Nanobody variants against a Campylobacter LprI domain protein

Target, the lysozyme inhibitor LprI N-terminal domain-containing protein from Campylobacter: MKKIILTLSMLLTSTFAVDCDNAFIKAVVSMIDEPAPTRVDENSVITGATCENETLKTTFVINDSEDIKFSKFTKEQVDEFKRMQTEMLKEDFCSSKNPLIDKASWIYNYENGKNFTVINLTKEDCK

Starting nanobody (VHH), numbered sequentially along the chain: QWQLVESGGGLVQAGGSLRLSCTASGFTFRIVLMGWYRQTAGNEREWVAWISRSGDTLYADSVKGRFTISRDNAKNTVYLQMNSLKPEDTAVYYCAALVLHPVFLSEEIYWGQGTPVTVSS

In silico complex, binder last:
Amino acid sequence: MKKIILTLSMLLTSTFAVDCDNAFIKAVVSMIDEPAPTRVDENSVITGATCENETLKTTFVINDSEDIKFSKFTKEQVDEFKRMQTEMLKEDFCSSKNPLIDKASWIYNYENGKNFTVINLTKEDCK
Amino acid sequence: QWQLVESGGGLVQAGGSLRLSCTASGFTFRIVLMGWYRQTAGNEREWVAWISRSGDTLYADSVKGRFTISRDNAKNTVYLQMNSLKPEDTAVYYCAALVLHPVFLSEEIYWGQGTPVTVSS
Repeated sequence: MKKIILTLSMLLTSTFAVDCDNAFIKAVVSMIDEPAPTRVDENSVITGATCENETLKTTFVINDSEDIKFSKFTKEQVDEFKRMQTEMLKEDFCSSKNPLIDKASWIYNYENGKNFTVINLTKEDCK
Repeated sequence: QWQLVESGGGLVQAGGSLRLSCTASGFTFRIVLMGWYRQTAGNEREWVAWISRSGDTLYADSVKGRFTISRDNAKNTVYLQMNSLKPEDTAVYYCAALVLHPVFLSEEIYWGQGTPVTVSS
């Protein structure tokens, strides 16, 4: 929601923002948040979702499996995960024609609650 | 496999009413919105109404005050009550389900086969 409508003000505000009061956005948050925790794959669980700061945010726990020990990743390995996961998320995020979800965050935490990584996308990233 | 099964279309006089139904089954991810689109020959499908699982509703301006969308979550069914029908409401009405992947946020709209509605003068 824009609170100031001036030409210069429009140039100084973010070009991408989610209206967290929009009924569709609330429905998406509820669809993700209400059934949480939701296992996505052997290494990740959705723990919740919110809309705040004009951003749709989804929170995950990333856990160890027999094949992958995320708790033992070095910083370089975490950075490589972020790069690869960003490209995967970007493919679908940018192909979506939904004009209402134009800013999103995926927040990955270790099982102990410490942050593993955060991926932030806006539709500007699709150009 | 997923299904959207529509019913309730038919022929009605101007000023009359019809009630459409659509039942959803077999979807892997939760449906974010269910609703209705309509289409006349040679034109793109036109959005009519959406309803969320919690019951929040949205309507196209052309139908506000005349059409009411509702849902029965226990039956996974949405209804479109169409009152004060006009000849310009004549169309094939399609049930639509909007599904969103909870990780990738990609959406897809799934369509029923359509149910014809004819409003005669």

All structures and binding outcomes here are computed, and none comes from an assay.

Round 1. With L33Y/L105F, the modelled complex seems much more loosely bound than that of the starting design. Before the replacements, binder Leu33 in CDR1 rests against target Phe24, and binder Leu105 in CDR3 lies against Leu56 and Trp106 on the target's strands. Afterwards the binder cannot be placed reliably, so its new contacts are unknown. An aromatic ring may be too bulky at one or both sites, but the two effects cannot be separated. The starting design remains the current lead.

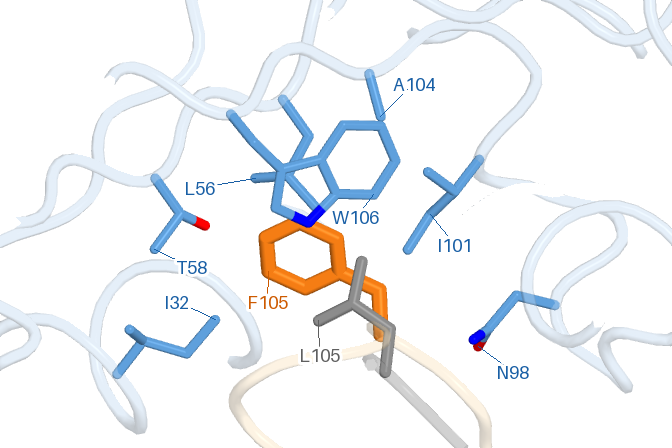
Close-up of binder L105F with target Leu56, Ile101, Ala104 and Trp106, showing the old side chain in gray, the new one in orange and target residues in blue. Dashes in these pictures mark polar contacts in a single prediction; the text goes by what most predictions agree on, which may be fewer bonds.

Round 2. The F29S variant's predicted affinity is higher than that of the current lead. Binder Phe29 in CDR1 has no consistent partner on the target, and the serine only grazes target Met31. The binder shifts, however: its Leu58 reaches target Thr15, its Leu98 and Ile109 reach target Leu8, and its Arg30 loses its packing against target Met31. The benefit therefore looks indirect, perhaps because removing the ring lets CDR1 settle differently. F29S is carried forward.

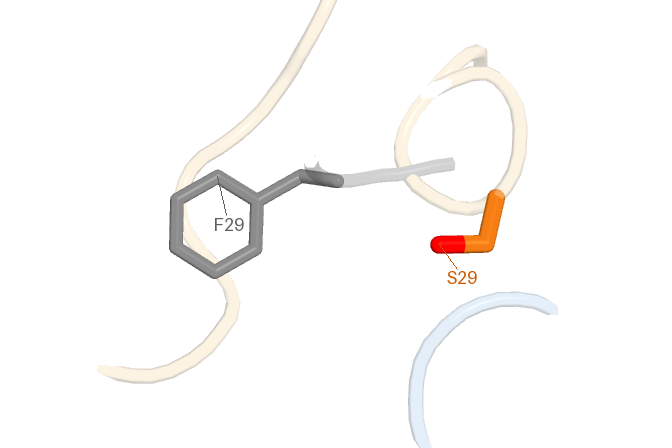
Close-up of binder F29S, with the old binder laid onto the new pose and no target residue near enough to be drawn.

Round 3. Once R53Y is in place, the binder is predicted to hold the target far more loosely than the current lead does. Binder Arg53 in CDR2 only brushes Ser30 and Glu34 on a target helix, yet the tyrosine variant has no dependable binding geometry. Such light contacts do not explain so large a loss, although a positive charge near target Glu34 may matter. Arg53 stays.

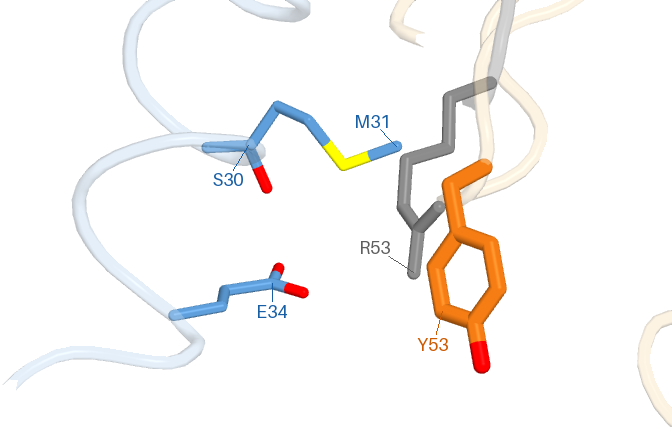
Close-up of binder R53Y with target Ser30, Met31 and Glu34.

Round 4. In the V32A variant, the computed interaction with the target is greatly weakened. In the current lead, binder Val32 in CDR1 sits on a nonpolar helical face made of target Phe24, Ala27, Val28 and Met31. With alanine, the binder's position becomes uncertain. Valine's branched side chain probably fills this patch and shields it from water in a way that a lone methyl group cannot. The replacement is dropped.

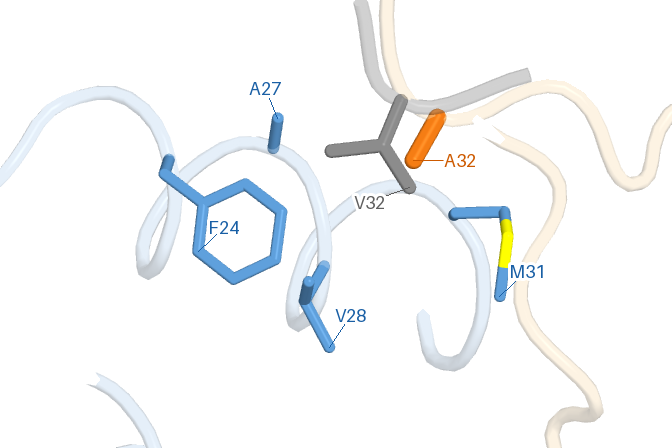
Close-up of binder V32A with target Phe24, Ala27, Val28 and Met31.

Round 5. Per the model, binding after L98D moves downward relative to the current lead. Binder Leu98 in CDR3 touches target Leu8 and Phe24, whereas the aspartate keeps only Phe24. The binder also shifts, parting its Asp56 from target Ala23 and its Leu58 from target Thr15, while its Glu107 trades a hydrogen bond to target Ser96 for one to Asn98. A carboxylate is costly to strip of water, and these nonpolar neighbours likely offer little in return. Leu98 is retained.

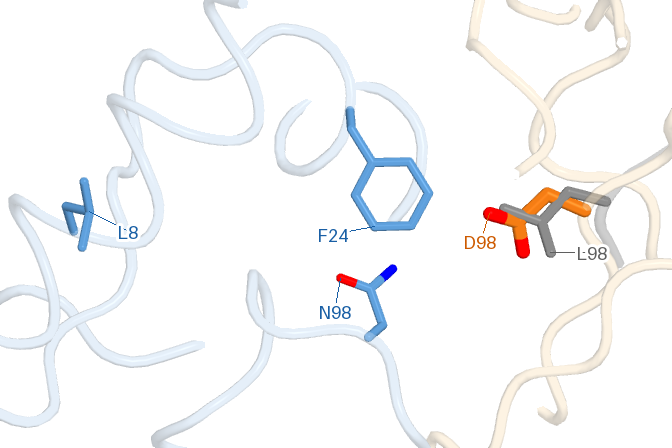
Close-up of binder L98D with target Leu8, Phe24 and Asn98.

Round 6. The complex bearing S29F/D56M/V103Y is expected to be far looser than with the current lead. Beforehand, binder Ser29 skims target Met31, and binder Asp56 in CDR2 leans on target Ala23. Binder Val103 in CDR3 fits against target Val40 and Phe60 and makes a backbone hydrogen bond to target Trp106. The variant yields no trustworthy arrangement to compare. S29F undoes the favourable replacement of round 2, and tyrosine may crowd the valine's site, but the loss cannot be assigned to any one change. None is kept.

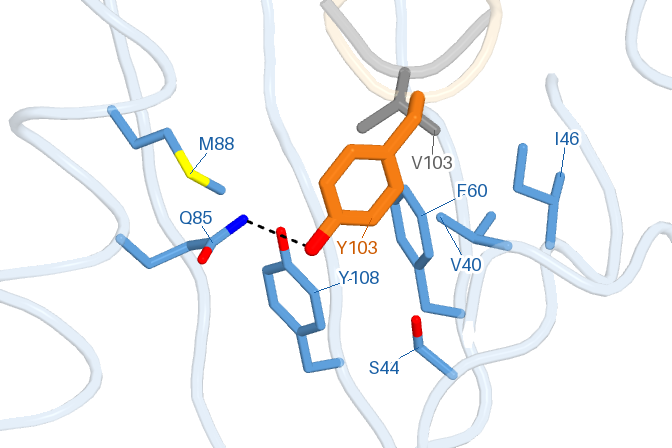
Close-up of binder V103Y with target residues including Val40, Ile46, Phe60 and Met88.

Round 7. With P102M, the predicted complex seems much more loosely bound. In the current lead, binder Pro102 in CDR3 nestles against target Ile32 and Ile46, but with methionine the docking is unresolved. Both side chains are nonpolar, which points to shape as the likelier cause. Proline is compact and restricts the backbone, so it may hold the loop in a form that a long, flexible residue does not support. The current lead is unchanged.

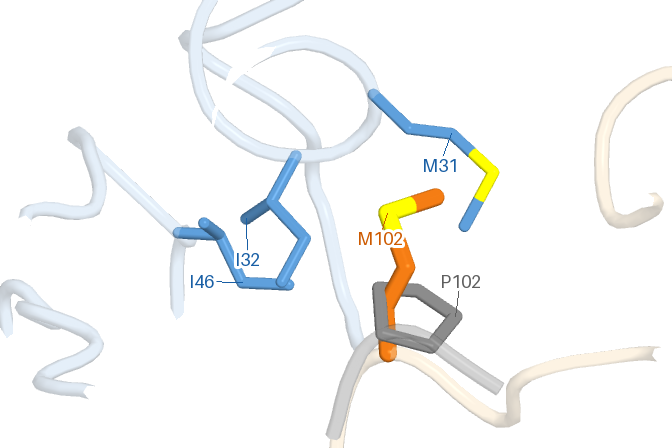
Close-up of binder P102M with target Met31, Ile32 and Ile46.

Round 8. The computed affinity of the L33A/L105T variant is far lower than that of the current lead. The binder leucines that meet target Phe24 (Leu33) and target Leu56 and Trp106 (Leu105) both become smaller, and no well-defined complex emerges. Threonine also brings a hydroxyl group to a hydrophobic site, which is a plausible cost, though this round does not isolate it. The pair is set aside.

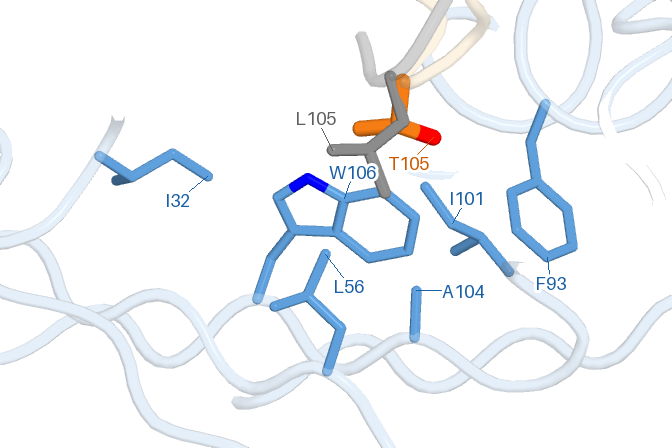
Close-up of binder L105T, with the variant laid onto the earlier design's pose, among target Ile32, Leu56, Phe93, Ile101 and Trp106.

Round 9. Once L105V is introduced, the binder is predicted to grip the target far more loosely than the current lead does. Its placement is too uncertain to show whether valine still reaches target Leu56 and Trp106. This single replacement suggests that being hydrophobic is not enough at binder position 105. Valine is shorter than leucine and branches next to the backbone, so it may leave the site underfilled. The same could apply to threonine in round 8, while phenylalanine in round 1 may misfit by being too large. Leu105 stays.

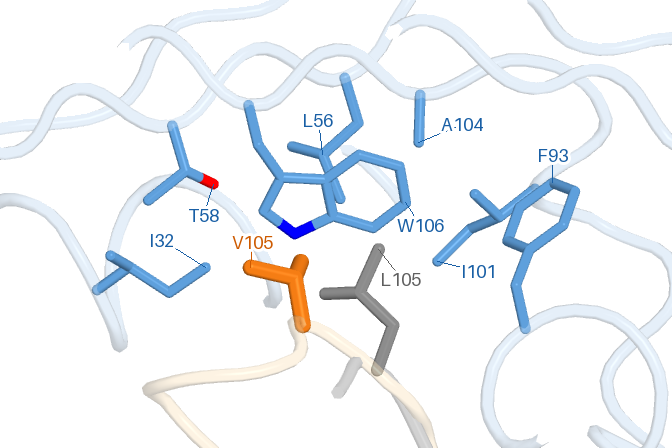
Close-up of binder L105V with target Ile32, Leu56, Phe93, Ile101 and Trp106.

Round 10. In the E107D variant, the modelled interaction is sharply weakened. In the current lead, binder Glu107 in CDR3 lies against a target loop, hydrogen bonding to its Ser96 and to the backbone of its Lys97. Aspartate keeps only the bond to Ser96, and binder Ile109 comes away from target Leu8. Since the charge is the same, the likely issue is reach, as aspartate is shorter by a methylene group. Glu107 is retained.

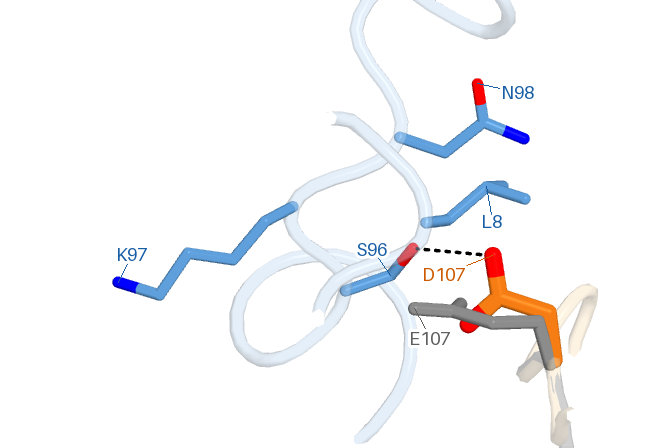
Close-up of binder E107D with target Leu8, Ser96, Lys97 and Asn98.

Round 11. Per the model, binding after R53H/P102D moves steeply downward from the current lead. Binder Arg53 lies lightly against target Ser30 and Glu34, and binder Pro102 against target Ile32 and Ile46, but the positions of their replacements cannot be established. Histidine is shorter than arginine and mostly neutral, while aspartate removes the proline ring and would put a charge beside the isoleucines. Either could be responsible, given rounds 3 and 7. Neither is carried forward.

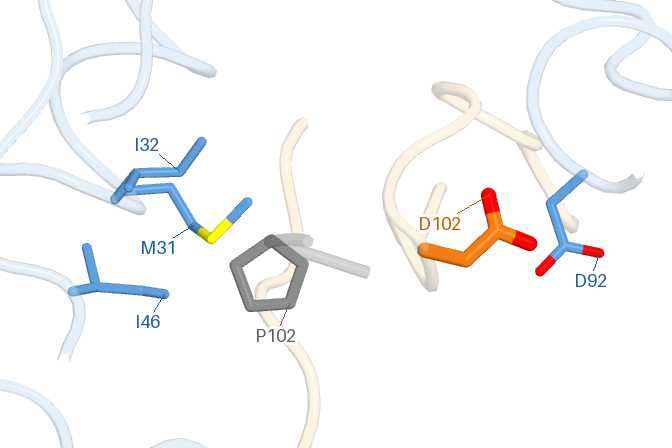
Close-up of binder P102D, with the variant laid onto the earlier design's pose, beside target Met31, Ile32, Ile46 and Asp92.

Round 12. The complex bearing S54L is expected to be much tighter than with the current lead. Binder Ser54 in CDR2 makes no lasting contact, whereas leucine spreads over Lys26, Ala27 and Ser30 of the target helix. Next to it, binder Arg53 gains a hydrogen bond to target Ser30. Leucine probably covers helical surface that serine leaves open, which may include the nonpolar stem of the lysine. This appears to outweigh the lost contacts of binder Leu58 with target Thr15 and binder Ile109 with target Leu8. S54L joins F29S in the current lead.

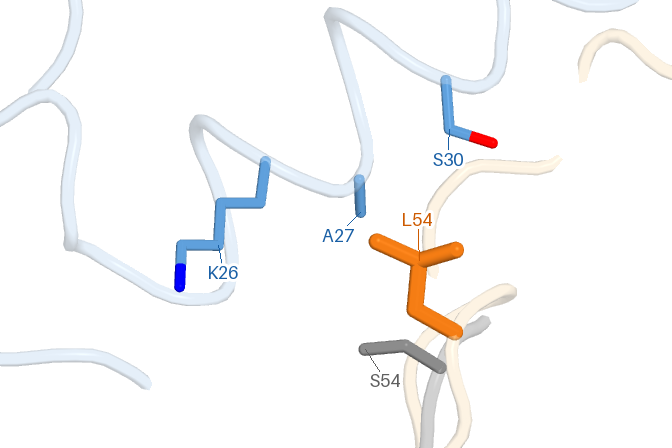
Close-up of binder S54L with target Lys26, Ala27 and Ser30.

Round 13. Once L33A/S52T is in place, the binder is predicted to bind more tightly than the current lead. Binder Ala33 gives up leucine's contact with target Leu12 but still meets Phe24. In CDR2, binder Ser52 hardly reaches target Ala27, while threonine presses against Ala23, Phe24 and Ala27. Binder Trp50 and Leu58 also close on target Phe24, and binder Pro102 on target Met31, although binder Val32 leaves Phe24 and binder Ser106 leaves target Asp92. The smaller alanine and threonine's added methyl may together allow better packing around Phe24. Alanine's acceptance here also hints that L105T is the main liability in round 8. Both replacements are kept, with the credit belonging to the pair.

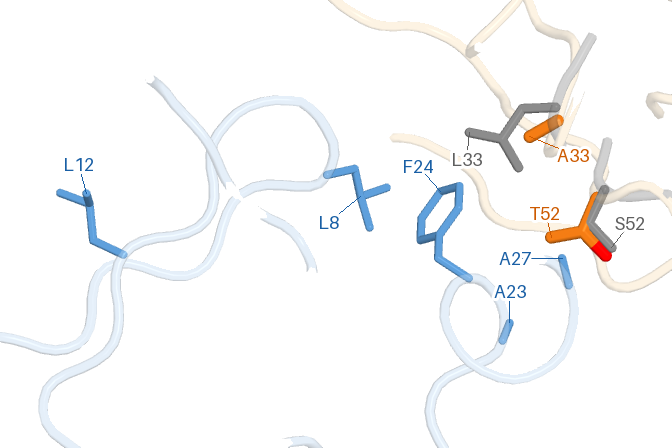
Close-up of binder L33A/S52T with target Leu8, Leu12, Ala23, Phe24 and Ala27.

Round 14. With L58N/E107F, the modelled complex seems far more loosely bound than with the current lead. In CDR2, binder Asn58 loses leucine's contact with target Phe24. Binder Glu107, by now hydrogen bonded to target Ser96 and the backbone of Asn98, gives way to a phenylalanine that lies against target Leu8, Val28, Leu100 and Ile101 and bonds backbone to backbone with Lys97. Binder Tyr37, Ser106 and Ile109 also gain contacts, with target Leu11, Asp92 and Leu8 respectively. With so much gained, the contacts do not readily explain the drop. The lost polar bonds, the reduced cover on Phe24, or both may matter more. The pair is dropped.

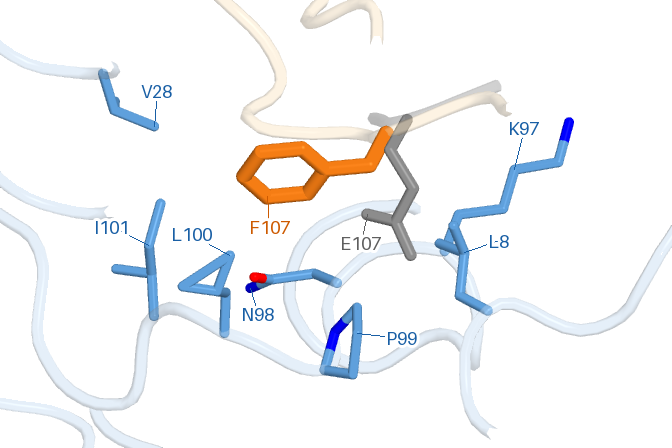
Close-up of binder E107F with target Leu8, Val28, Lys97, Leu100 and Ile101.

Round 15. The predicted affinity of the R30N/L100V/F104Y variant is higher than that of the current lead. In CDR1, binder Asn30 only brushes target Met31, like the arginine before it. In CDR3, binder Val100 keeps leucine's contacts with target Val28 and Met31, and binder Tyr104 stays on target Leu89 and Asp92 but leaves Met88. Elsewhere, binder Trp2 reaches target Met1, and binder Glu107 meets target Pro99 and hydrogen bonds to the backbone of target Leu100. Binder Thr52 and Pro102 lose target Ala27 and Ile46, respectively. The gain may come from small adjustments across the interface and cannot be traced to one replacement. All three are kept.

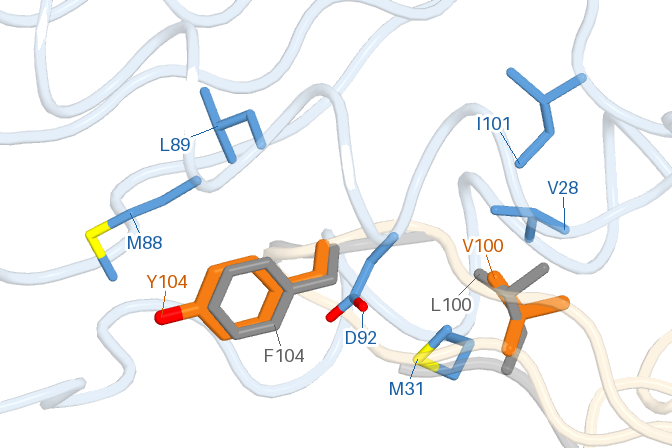
Close-up of binder L100V/F104Y with target Val28, Met31, Met88, Leu89, Asp92 and Ile101.

The best design of the series carries F29S/R30N/L33A/S52T/S54L/L100V/F104Y. It is predicted to bind far more tightly than the start, with a confidently modelled interface.

Final sequence: QWQLVESGGGLVQAGGSLRLSCTASGFTSNIVAMGWYRQTAGNEREWVAWITRLGDTLYADSVKGRFTISRDNAKNTVYLQMNSLKPEDTAVYYCAALVVHPVYLSEEIYWGQGTPVTVSS

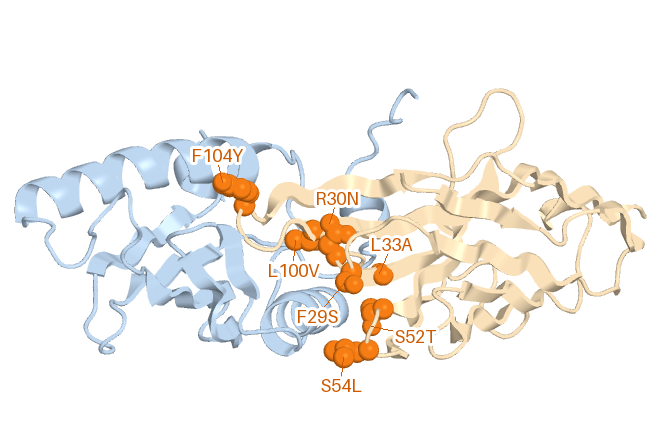
The whole final complex, with the target in pale blue, the binder in pale orange and the side chains that differ from the start as orange spheres.

For this target, the predictions favour close, mostly nonpolar cover of the helical stretch from its Ala23 to Met31. The binder supplies this with a branched Val32, leucines at 54 and 98, and Val100, while its Ala33, Trp50 and Leu58 gather around target Phe24. The small Ala33 is supported only in combination with Thr52. Charged residues appear to suit sites with a partner: in the final model, binder Arg53 forms a salt bridge with target Glu34, and binder Asp56 with target Lys26. At binder position 29, serine is preferred to phenylalanine.

In CDR3, the favoured binder has proline at 102, Val103 and Leu105 against the target's hydrophobic strand residues, and an aromatic ring at 104 beside target Leu89 and Asp92. Binder position 107 does best with glutamate, which seems long enough to hydrogen bond to the backbone of the target loop. The predictions argue against shortening binder Val32, Leu105 or Glu107, replacing its Pro102 or Arg53, or placing a negative charge at its position 98. Aromatic rings at binder positions 33, 103, 105 and 107 also look unpromising, though each appears only alongside other replacements.